# Recognizing a helix and a basic loop on PTS mannose transporter subunit IIAB

The site on PTS mannose transporter subunit IIAB poses a mixed chemical problem. A helix with exposed aliphatic side chains lies beside a loop bearing arginine and histidine, so one small binder meets both nonpolar surface and groups that form hydrogen bonds. All structures and binding effects described here are computed rather than measured, and they may be mistaken.

The target sequence: MAIIATRIDGRLIHGQVANLWTTKLNIGRIMVIDDAVAQNDIEKQGLKLACPPGVKLSILPIEKAANNIKEGKYDSQRLLIVARRPENFLRLVEYGVELPELNVGNMSQTPETRSVTRSINVVDKDIADFDALAAKGVKLFAQMVPGDSPKDFMPLLDKVR

The starting minibinder, 65 residues long: VNLPPLTPAQRKSDLEFLKAAGFSLAAVRELIRYYEERRAALGGDAHEDRRLRTLRYLEAEYEAQ

The predicted pose of the binder on its target:
């Protein structure tokens, strides 16, 4: 299996954090899955500038990403998949990609969000999508940087229900 | 978090990196707008603010030519 890690990050590729994860896990390719970003040329250029040196970058619509993974396109590579919201990973799973776990790394605060942690902020839709991911057997954990101890995410989420 | 101002060496290194990418002035202006919009939507970020400052220096350099 090509998938080494999957991570929610509200900024998608954040330079220092991306460097830490790609180095720790010896990642060869970051894949951003987002239908809107995949069609936005300037946002793609911004992500290319943020990508760590020596790491390949794919920015794909979610269904195409799922099909490429299932076809074995990345089987010889060490892949980190990144998206902004749990919905993106739920759709990836619904398209037939098996995900044993998902790192809830960072989710941005807005006036509509509730704080699960200082760095993880959710709306009701996110909670439903996390529940759906857990029901499909995905192990959800929270870890901002590799040096942190991972924490089970669902107990943290329970505090804001 | 606010970062201290870039050193002259950091500023030069950042500019050289962006110049190697070969962006036109129009693309530099689009990237400035992109980072400004992200800042408004997601809040400030030290690395993106550094990138935005460097893009503005590059814009000014193009306009002086």
């Amino acid at each position: 299996m090509a998938i080494i890690a999957t991570r929610i990050d509200g900024r998608l590729i954040h330079g220092q954090v991306a460097n830490l994860w790609t180095t720790k896990l010896n990642i060869g390719r970051i894949m951003v899955i987002d239908d809107a970003v995949a069609q936005n040329d300037i946002e793609k250029q911004g992500l290319k500038l943020a990508c760590p040196p020596g790491v390949k970058l794919s920015i794909l619509p979610i269904e195409k990403a799922a099909n490429n993974i299932k076809e074995g396109k990345y089987d010889s590579q060490r892949l980190l998949i990144v998206a902004r919201r749990p919905e993106n990973f739920l759709r990836l799973v619904e398209y037939g990609v098996e995900l044993p776990e998902l790192n809830v790394g960072n989710m941005s605060q807005t006036p509509e969000t509730r704080s699960v942690t200082r760095s993880i902020n959710v709306v009701d839709k996110d909670i439903a999508d996390f529940d759906a991911l857990a029901a499909k057997g995905v192990k959800l954990f929270a870890q901002m940087v590799p040096g942190d101890s991972p924490k089970d995410f669902m107990p943290l989420l329970d505090k804001v229900r | 978090v606010n970062l201290p101002p870039l050193t002259p060496a950091q500023r030069k290194s950042d500019l050289e990196f962006l110049k190697a990418a070969g962006f036109s002035l129009a693309a530099v202006r689009e990237l400035i707008r992109y980072y400004e919009e992200r800042r408004a939507a997601l809040g400030g970020d030290a690395h993106e603010d550094r990138r935005l400052r460097t893009l503005r220096y590059l814009e000014a350099e193009y306009e002086a030519q």

The binder's three helices lie across the target helix that carries Ile42 and Leu49, while the loop between its second and third helices meets target Arg11. Each design makes replacements in the running best, which is initially the starting sequence.

## The face against the target helix

Next to the running best, the design with L18A and Y34W is predicted to bind worse. Binder Leu18, in helix 1, originally touches target Leu49, and Tyr34, in helix 2, rests against target Ile42 and Glu43. The variant cannot be placed reliably. Alanine may leave a gap and tryptophan may crowd its neighbors, but the two effects cannot be separated.

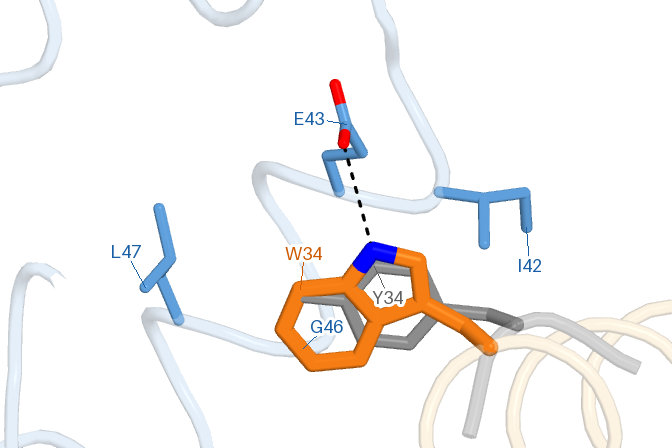
Y34W is shown beside target Ile42, Glu43 and Gly46, with the old side chain gray, the new one orange and target residues blue. These views use one predicted model apiece and draw its polar contacts as dashes; a bond that most other predictions lack is treated as absent in the text.

Applied to the running best, Y34K with E48Q disfavors binding in the model. Lysine removes the ring that covers target Ile42, while glutamine removes the charge with which Glu48, in binder helix 3, pairs with target Arg11. Either loss could matter, and no dependable complex emerges to distinguish them.

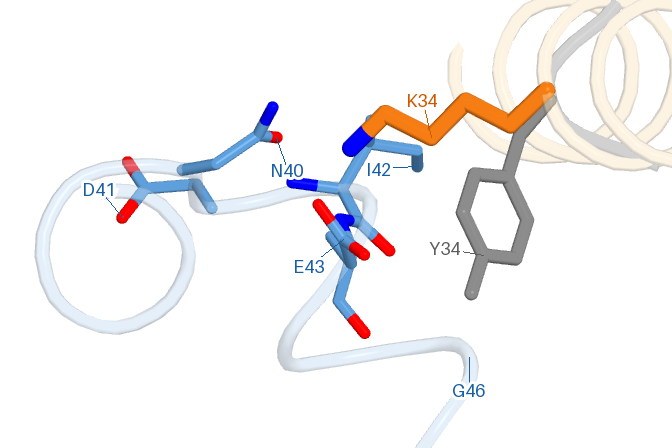
Y34K, laid onto the earlier design's pose, is shown near target Ile42, Glu43 and Gly46.

The binder bearing L31V is expected to engage the target less tightly than the running best does. Leu31 reaches from binder helix 2 to target Ile42. Valine is shorter and, being branched at its β-carbon, less suited to a helix. Both are plausible causes, although the variant's placement is uncertain.

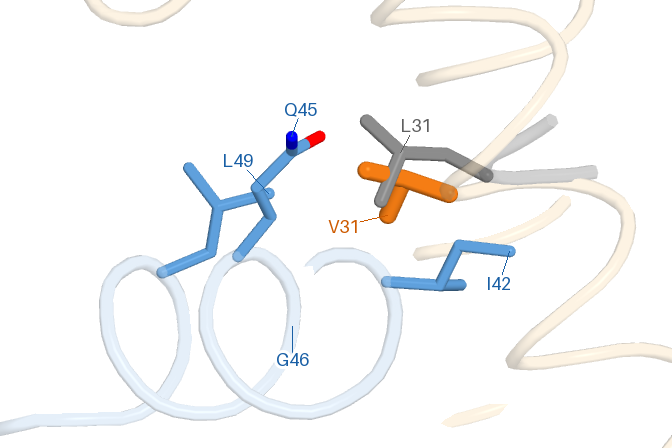
L31V is shown with target Ile42, Gln45, Gly46 and Leu49.

The prediction for E30W with H47T is that binding weakens. In the running best, Glu30 of helix 2 lies against target Ile42, and His47 of helix 3 against target Gln16. One side chain grows and loses its charge while the other shrinks. Without a reliable arrangement for the variant, the contacts do not identify the cause.

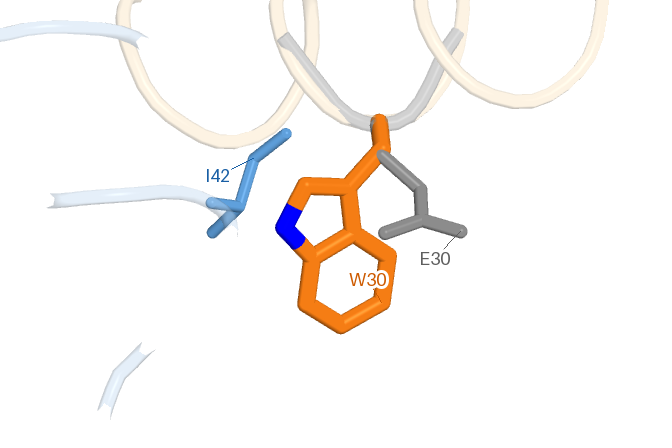
E30W, superimposed on the earlier design's pose, is shown beside target Ile42.

After R51I, the computed affinity is far higher. Arg51 in binder helix 3 touches target Leu49, whereas isoleucine touches both Leu49 and Ala50. A compact hydrocarbon probably suits this nonpolar patch better than a flexible, charged side chain that is costly to remove from water.

The surroundings also adjust. Binder Tyr35 gains a hydrogen bond to the backbone of target Gly46, and binder Arg38 settles against target Arg11. Meanwhile, binder Phe17 leaves target Leu49, and binder Asp45 loses its hydrogen bond to target His14. R51I is carried forward in the new running best.

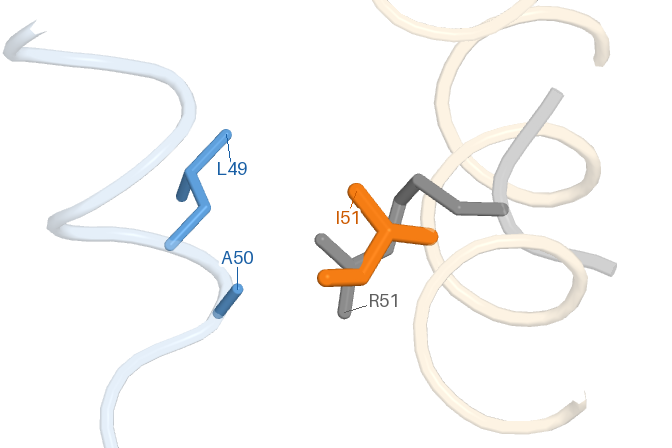
R51I is shown beside target Leu49 and Ala50.

## Around target Arg11

With L42H, interaction with the target is predicted to be disfavored. Leu42, in the binder loop, lies against target Arg11 and hydrogen-bonds to it through the backbone. Histidine stays against Arg11 and adds a hydrogen bond to target Ser108, but the backbone bond disappears, as does the contact of binder Ile51 with target Ala50. These losses may outweigh the gain.

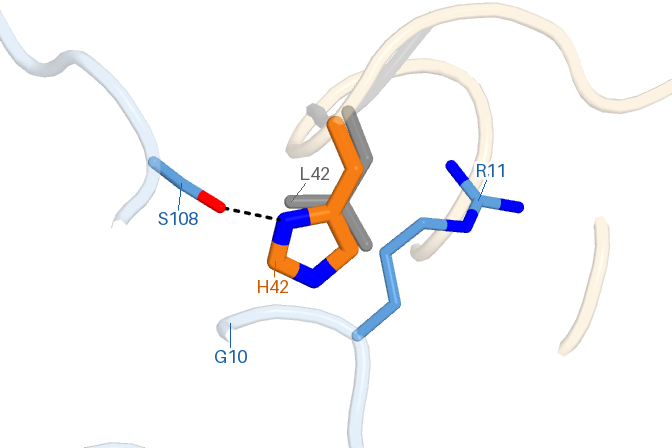
L42H is shown with target Gly10, Arg11 and Ser108.

Compared with the running best, the design with L42P and G43E is modelled as binding far worse. Proline keeps neither of Leu42's interactions with target Arg11. Binder Glu43 retains glycine's backbone bond to Arg11 and reaches target His14, but binder His47 and Ile51 lose interactions with target Ala50. Exchanging a flexible glycine and introducing a rigid proline probably reshapes the loop, with consequences for helix 3.

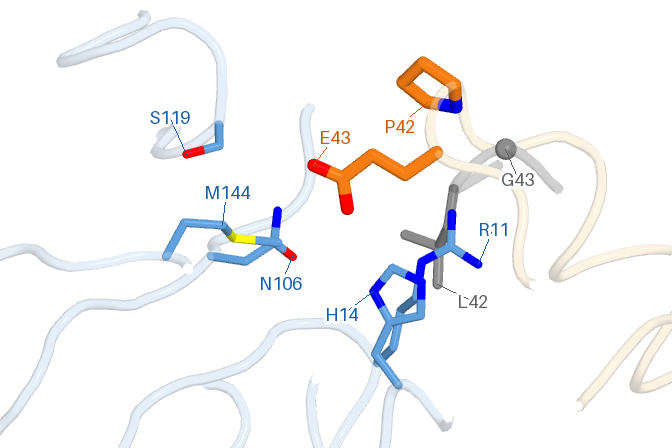
G43E and L42P are shown near target Arg11 and His14, with the old binder laid onto the new pose.

Applied to the running best, E48D is predicted to disfavor binding. Aspartate preserves the salt bridge to target Arg11, so charge alone does not explain the result. Binder His47 loses its hydrogen bond to the backbone of target Ala50, while binder Arg38 gains one to that of target Ile13. The shorter acid may reach its partner only by shifting the helix.

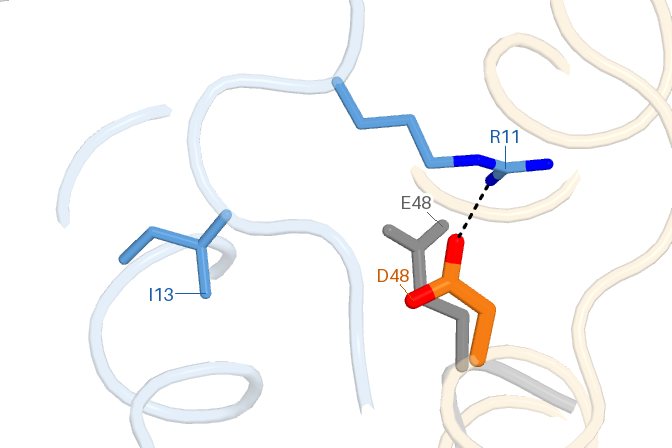
E48D is shown beside target Arg11 and Ile13.

The binder bearing E48F is expected to hold the target far less tightly than the running best does, and its position becomes uncertain. Phenylalanine cannot form the salt bridge to target Arg11 and adds a bulky ring. Taken with the milder penalty for aspartate, this suggests that both charge and reach matter at binder position 48.

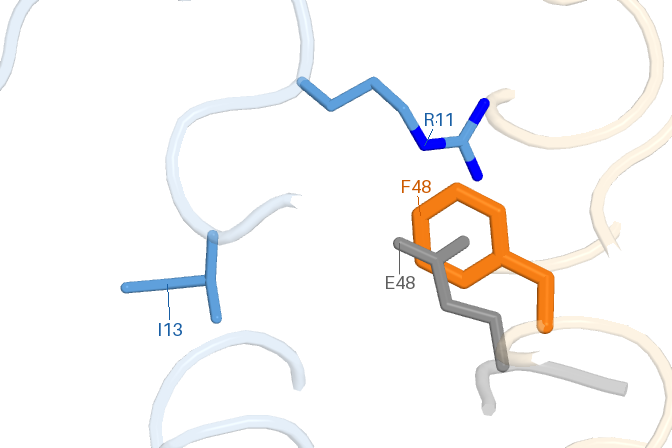
E48F, laid onto the earlier design's pose, is shown with target Arg11 and Ile13.

## Along target Gln45, Gly46 and Leu49

L31M is predicted to weaken binding greatly. In the present running best, binder Leu31 sits against target Gln45, and the methionine variant has no well-defined placement. Methionine is also nonpolar, but it is longer and more flexible. As with valine, the result points to a requirement for shape beyond hydrophobicity.

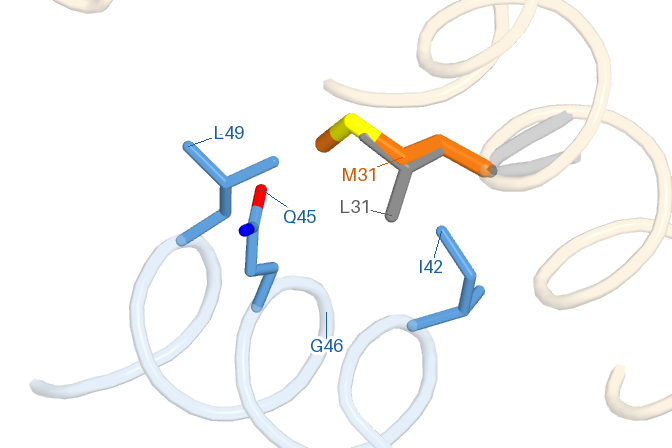
L31M, overlaid on the earlier design's pose, is shown with target Ile42, Gln45, Gly46 and Leu49.

After L31E and E48P, the computed affinity is far lower, and no trustworthy complex is obtained. Glutamate puts a charge where binder Leu31 meets target Gln45. Proline removes the salt bridge to target Arg11 and may distort binder helix 3. Both positions are sensitive to single replacements, so either could account for the decline.

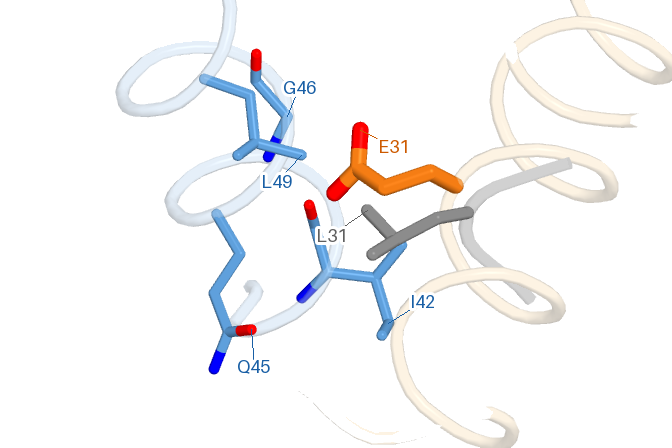
L31E, laid onto the earlier design's pose, is shown near target Ile42, Gln45, Gly46 and Leu49.

With L6P and Y35F, the interaction is expected to be disfavored. Binder position 6 lies in a loop and makes no lasting target contact as either residue. In helix 2, Phe35 stays against target Gly46 and also touches Leu49, but it lacks the hydroxyl with which tyrosine bonds to the Gly46 backbone. That loss is the more direct explanation, although proline could act through the binder's fold.

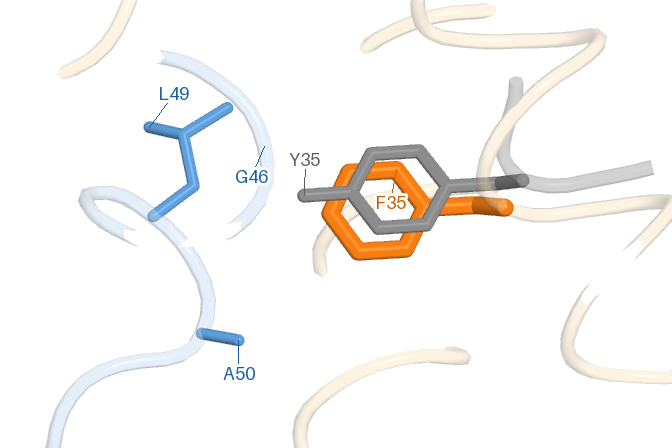
Y35F is shown with target Gly46, Leu49 and Ala50.

Next to the running best, the design with F23L and G44P is predicted to bind better. Phe23, in the loop after binder helix 1, touches target Gln45 and Leu49, whereas leucine touches only Gln45. Binder position 44 has no persistent target contact before or after, but neighboring Asp45 gains hydrogen bonds to target His14 and the Gly15 backbone, and binder His47 comes against His14. Proline may organize this loop, though its contribution is not isolated. Both replacements join R51I in the running best.

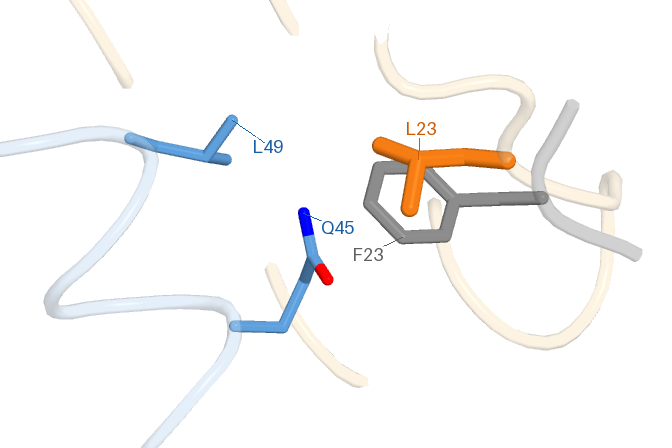
F23L is shown beside target Gln45 and Leu49.

## The binder loop and the helices around it

Applied to the running best, D45Y strongly disfavors binding in the model. Binder Asp45 fits against target His14 and hydrogen-bonds both to it and to the Gly15 backbone. A large, neutral phenol is unlikely to reproduce the geometry of this short carboxylate, although the variant's own contacts cannot be assigned.

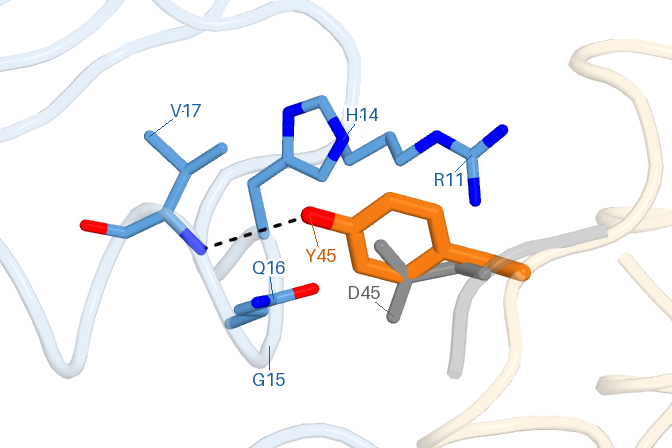
D45Y is shown with target Arg11, His14, Gly15 and Gln16.

The binder bearing L31Y and I51L is predicted to engage the target far less tightly than the running best does. Tyrosine enlarges the side chain facing target Gln45, and leucine moves the branch point of the one facing target Leu49 and Ala50. The complex is left unresolved. Earlier results at position 31 cast suspicion on tyrosine, but they do not show that Leu51 is harmless.

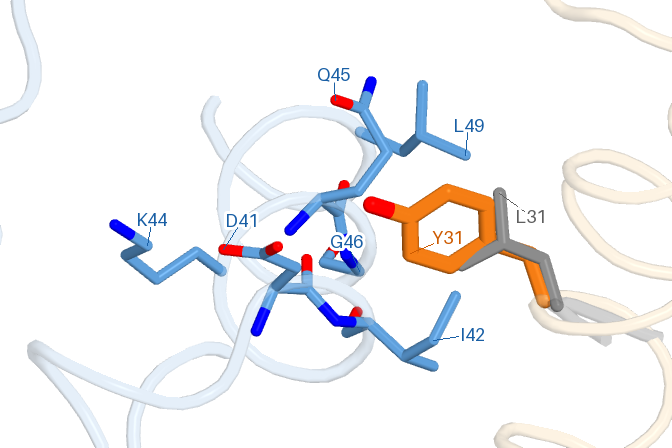
L31Y, superimposed on the earlier design's pose, is shown near target Ile42, Gln45, Gly46 and Leu49.

The expectation for L18I with L42H is that binding strengthens. Binder Ile18 keeps leucine's contact with target Leu49. Binder His42 again touches target Arg11 and bonds to Ser108, but this time its backbone bond to Arg11 survives, and binder Arg38 regains close contact with that arginine.

L42H alone is unfavorable in the earlier background, so context appears to matter. The loop now containing Pro44 may accommodate histidine better, or Ile18 may supply the gain. Both replacements are carried forward.

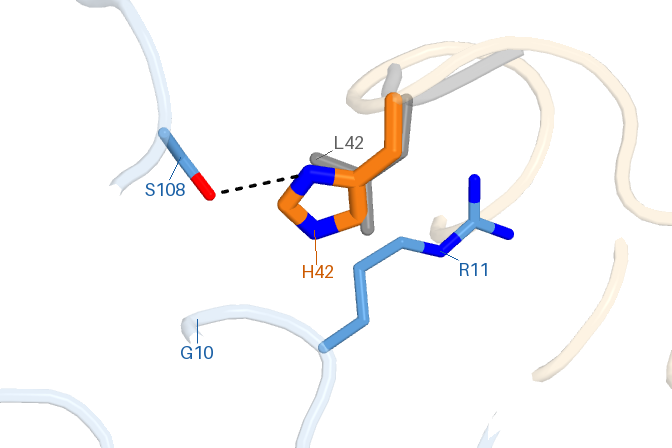
L42H is shown beside target Gly10, Arg11 and Ser108.

After A21I and G43N, the predicted affinity is far lower. Ala21 in binder helix 1 only grazes target Gln45, while binder Gly43 bonds through its backbone to target Arg11. Isoleucine may be too large, or the turn before Pro44 may need glycine's flexibility. The variant's placement is too uncertain to decide between them.

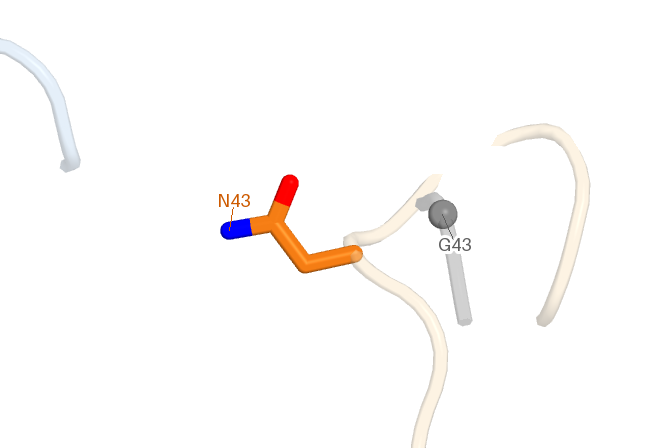
G43N is shown with no target residue close enough to be drawn.

With I18V and R38G, interaction with the target is computed to be disfavored. Binder Val18 still touches target Leu49. Arg38, in binder helix 2, lies along target Arg11 and bonds to its backbone, and glycine does neither. Although the replacement removes a positive charge near target Arg11 and Arg84, lost contacts and a less stable helix may cost more. The smaller valine could also contribute.

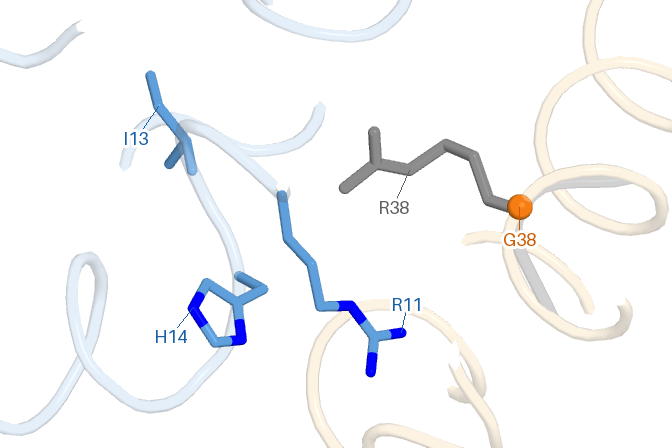
R38G is shown with target Arg11, Ile13 and His14.

## The interface as a whole

The best design overall combines L18I, F23L, L42H, G44P and R51I, and it is predicted to bind far better than the starting design.

Its sequence: VNLPPLTPAQRKSDLEFIKAAGLSLAAVRELIRYYEERRAAHGPDAHEDRILRTLRYLEAEYEAQ

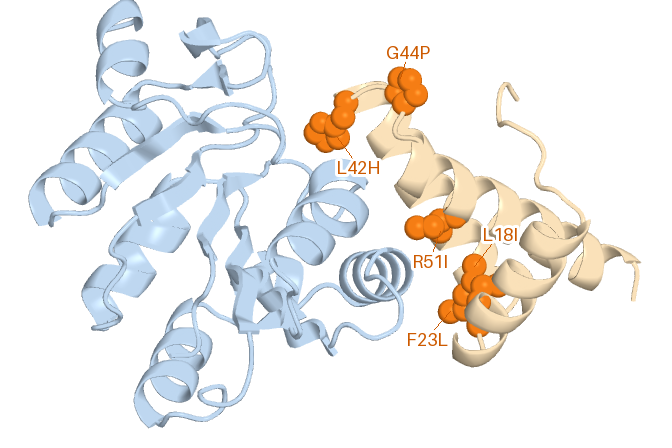
The whole final complex is shown with the target pale blue, the binder pale orange and the side chains that differ from the start as orange spheres.

Against the target helix, the predictions favor closely fitted nonpolar side chains. The clearest case is isoleucine at binder position 51, over target Leu49 and Ala50, with binder Ile18 and Leu55 also covering Leu49. Binder position 31 favors leucine over every alternative tried. Tyrosines at 34 and 35 supply a ring against target Ile42 and a hydroxyl for the Gly46 backbone, although their support comes from paired replacements.

Against the target loop, the predictions favor well-positioned polar groups. Binder Glu48 pairs with target Arg11, which is also held by binder Arg38 and the backbones of His42 and Gly43, while binder Asp45 meets target His14 and Gly15. Leu23 with Pro44, and Ile18 with His42, are favored as pairs in the binder. The predictions argue against aromatic rings in place of the two acids, a return to arginine at position 51, and new side-chain contacts made at the expense of the backbone hydrogen bonds to target Arg11.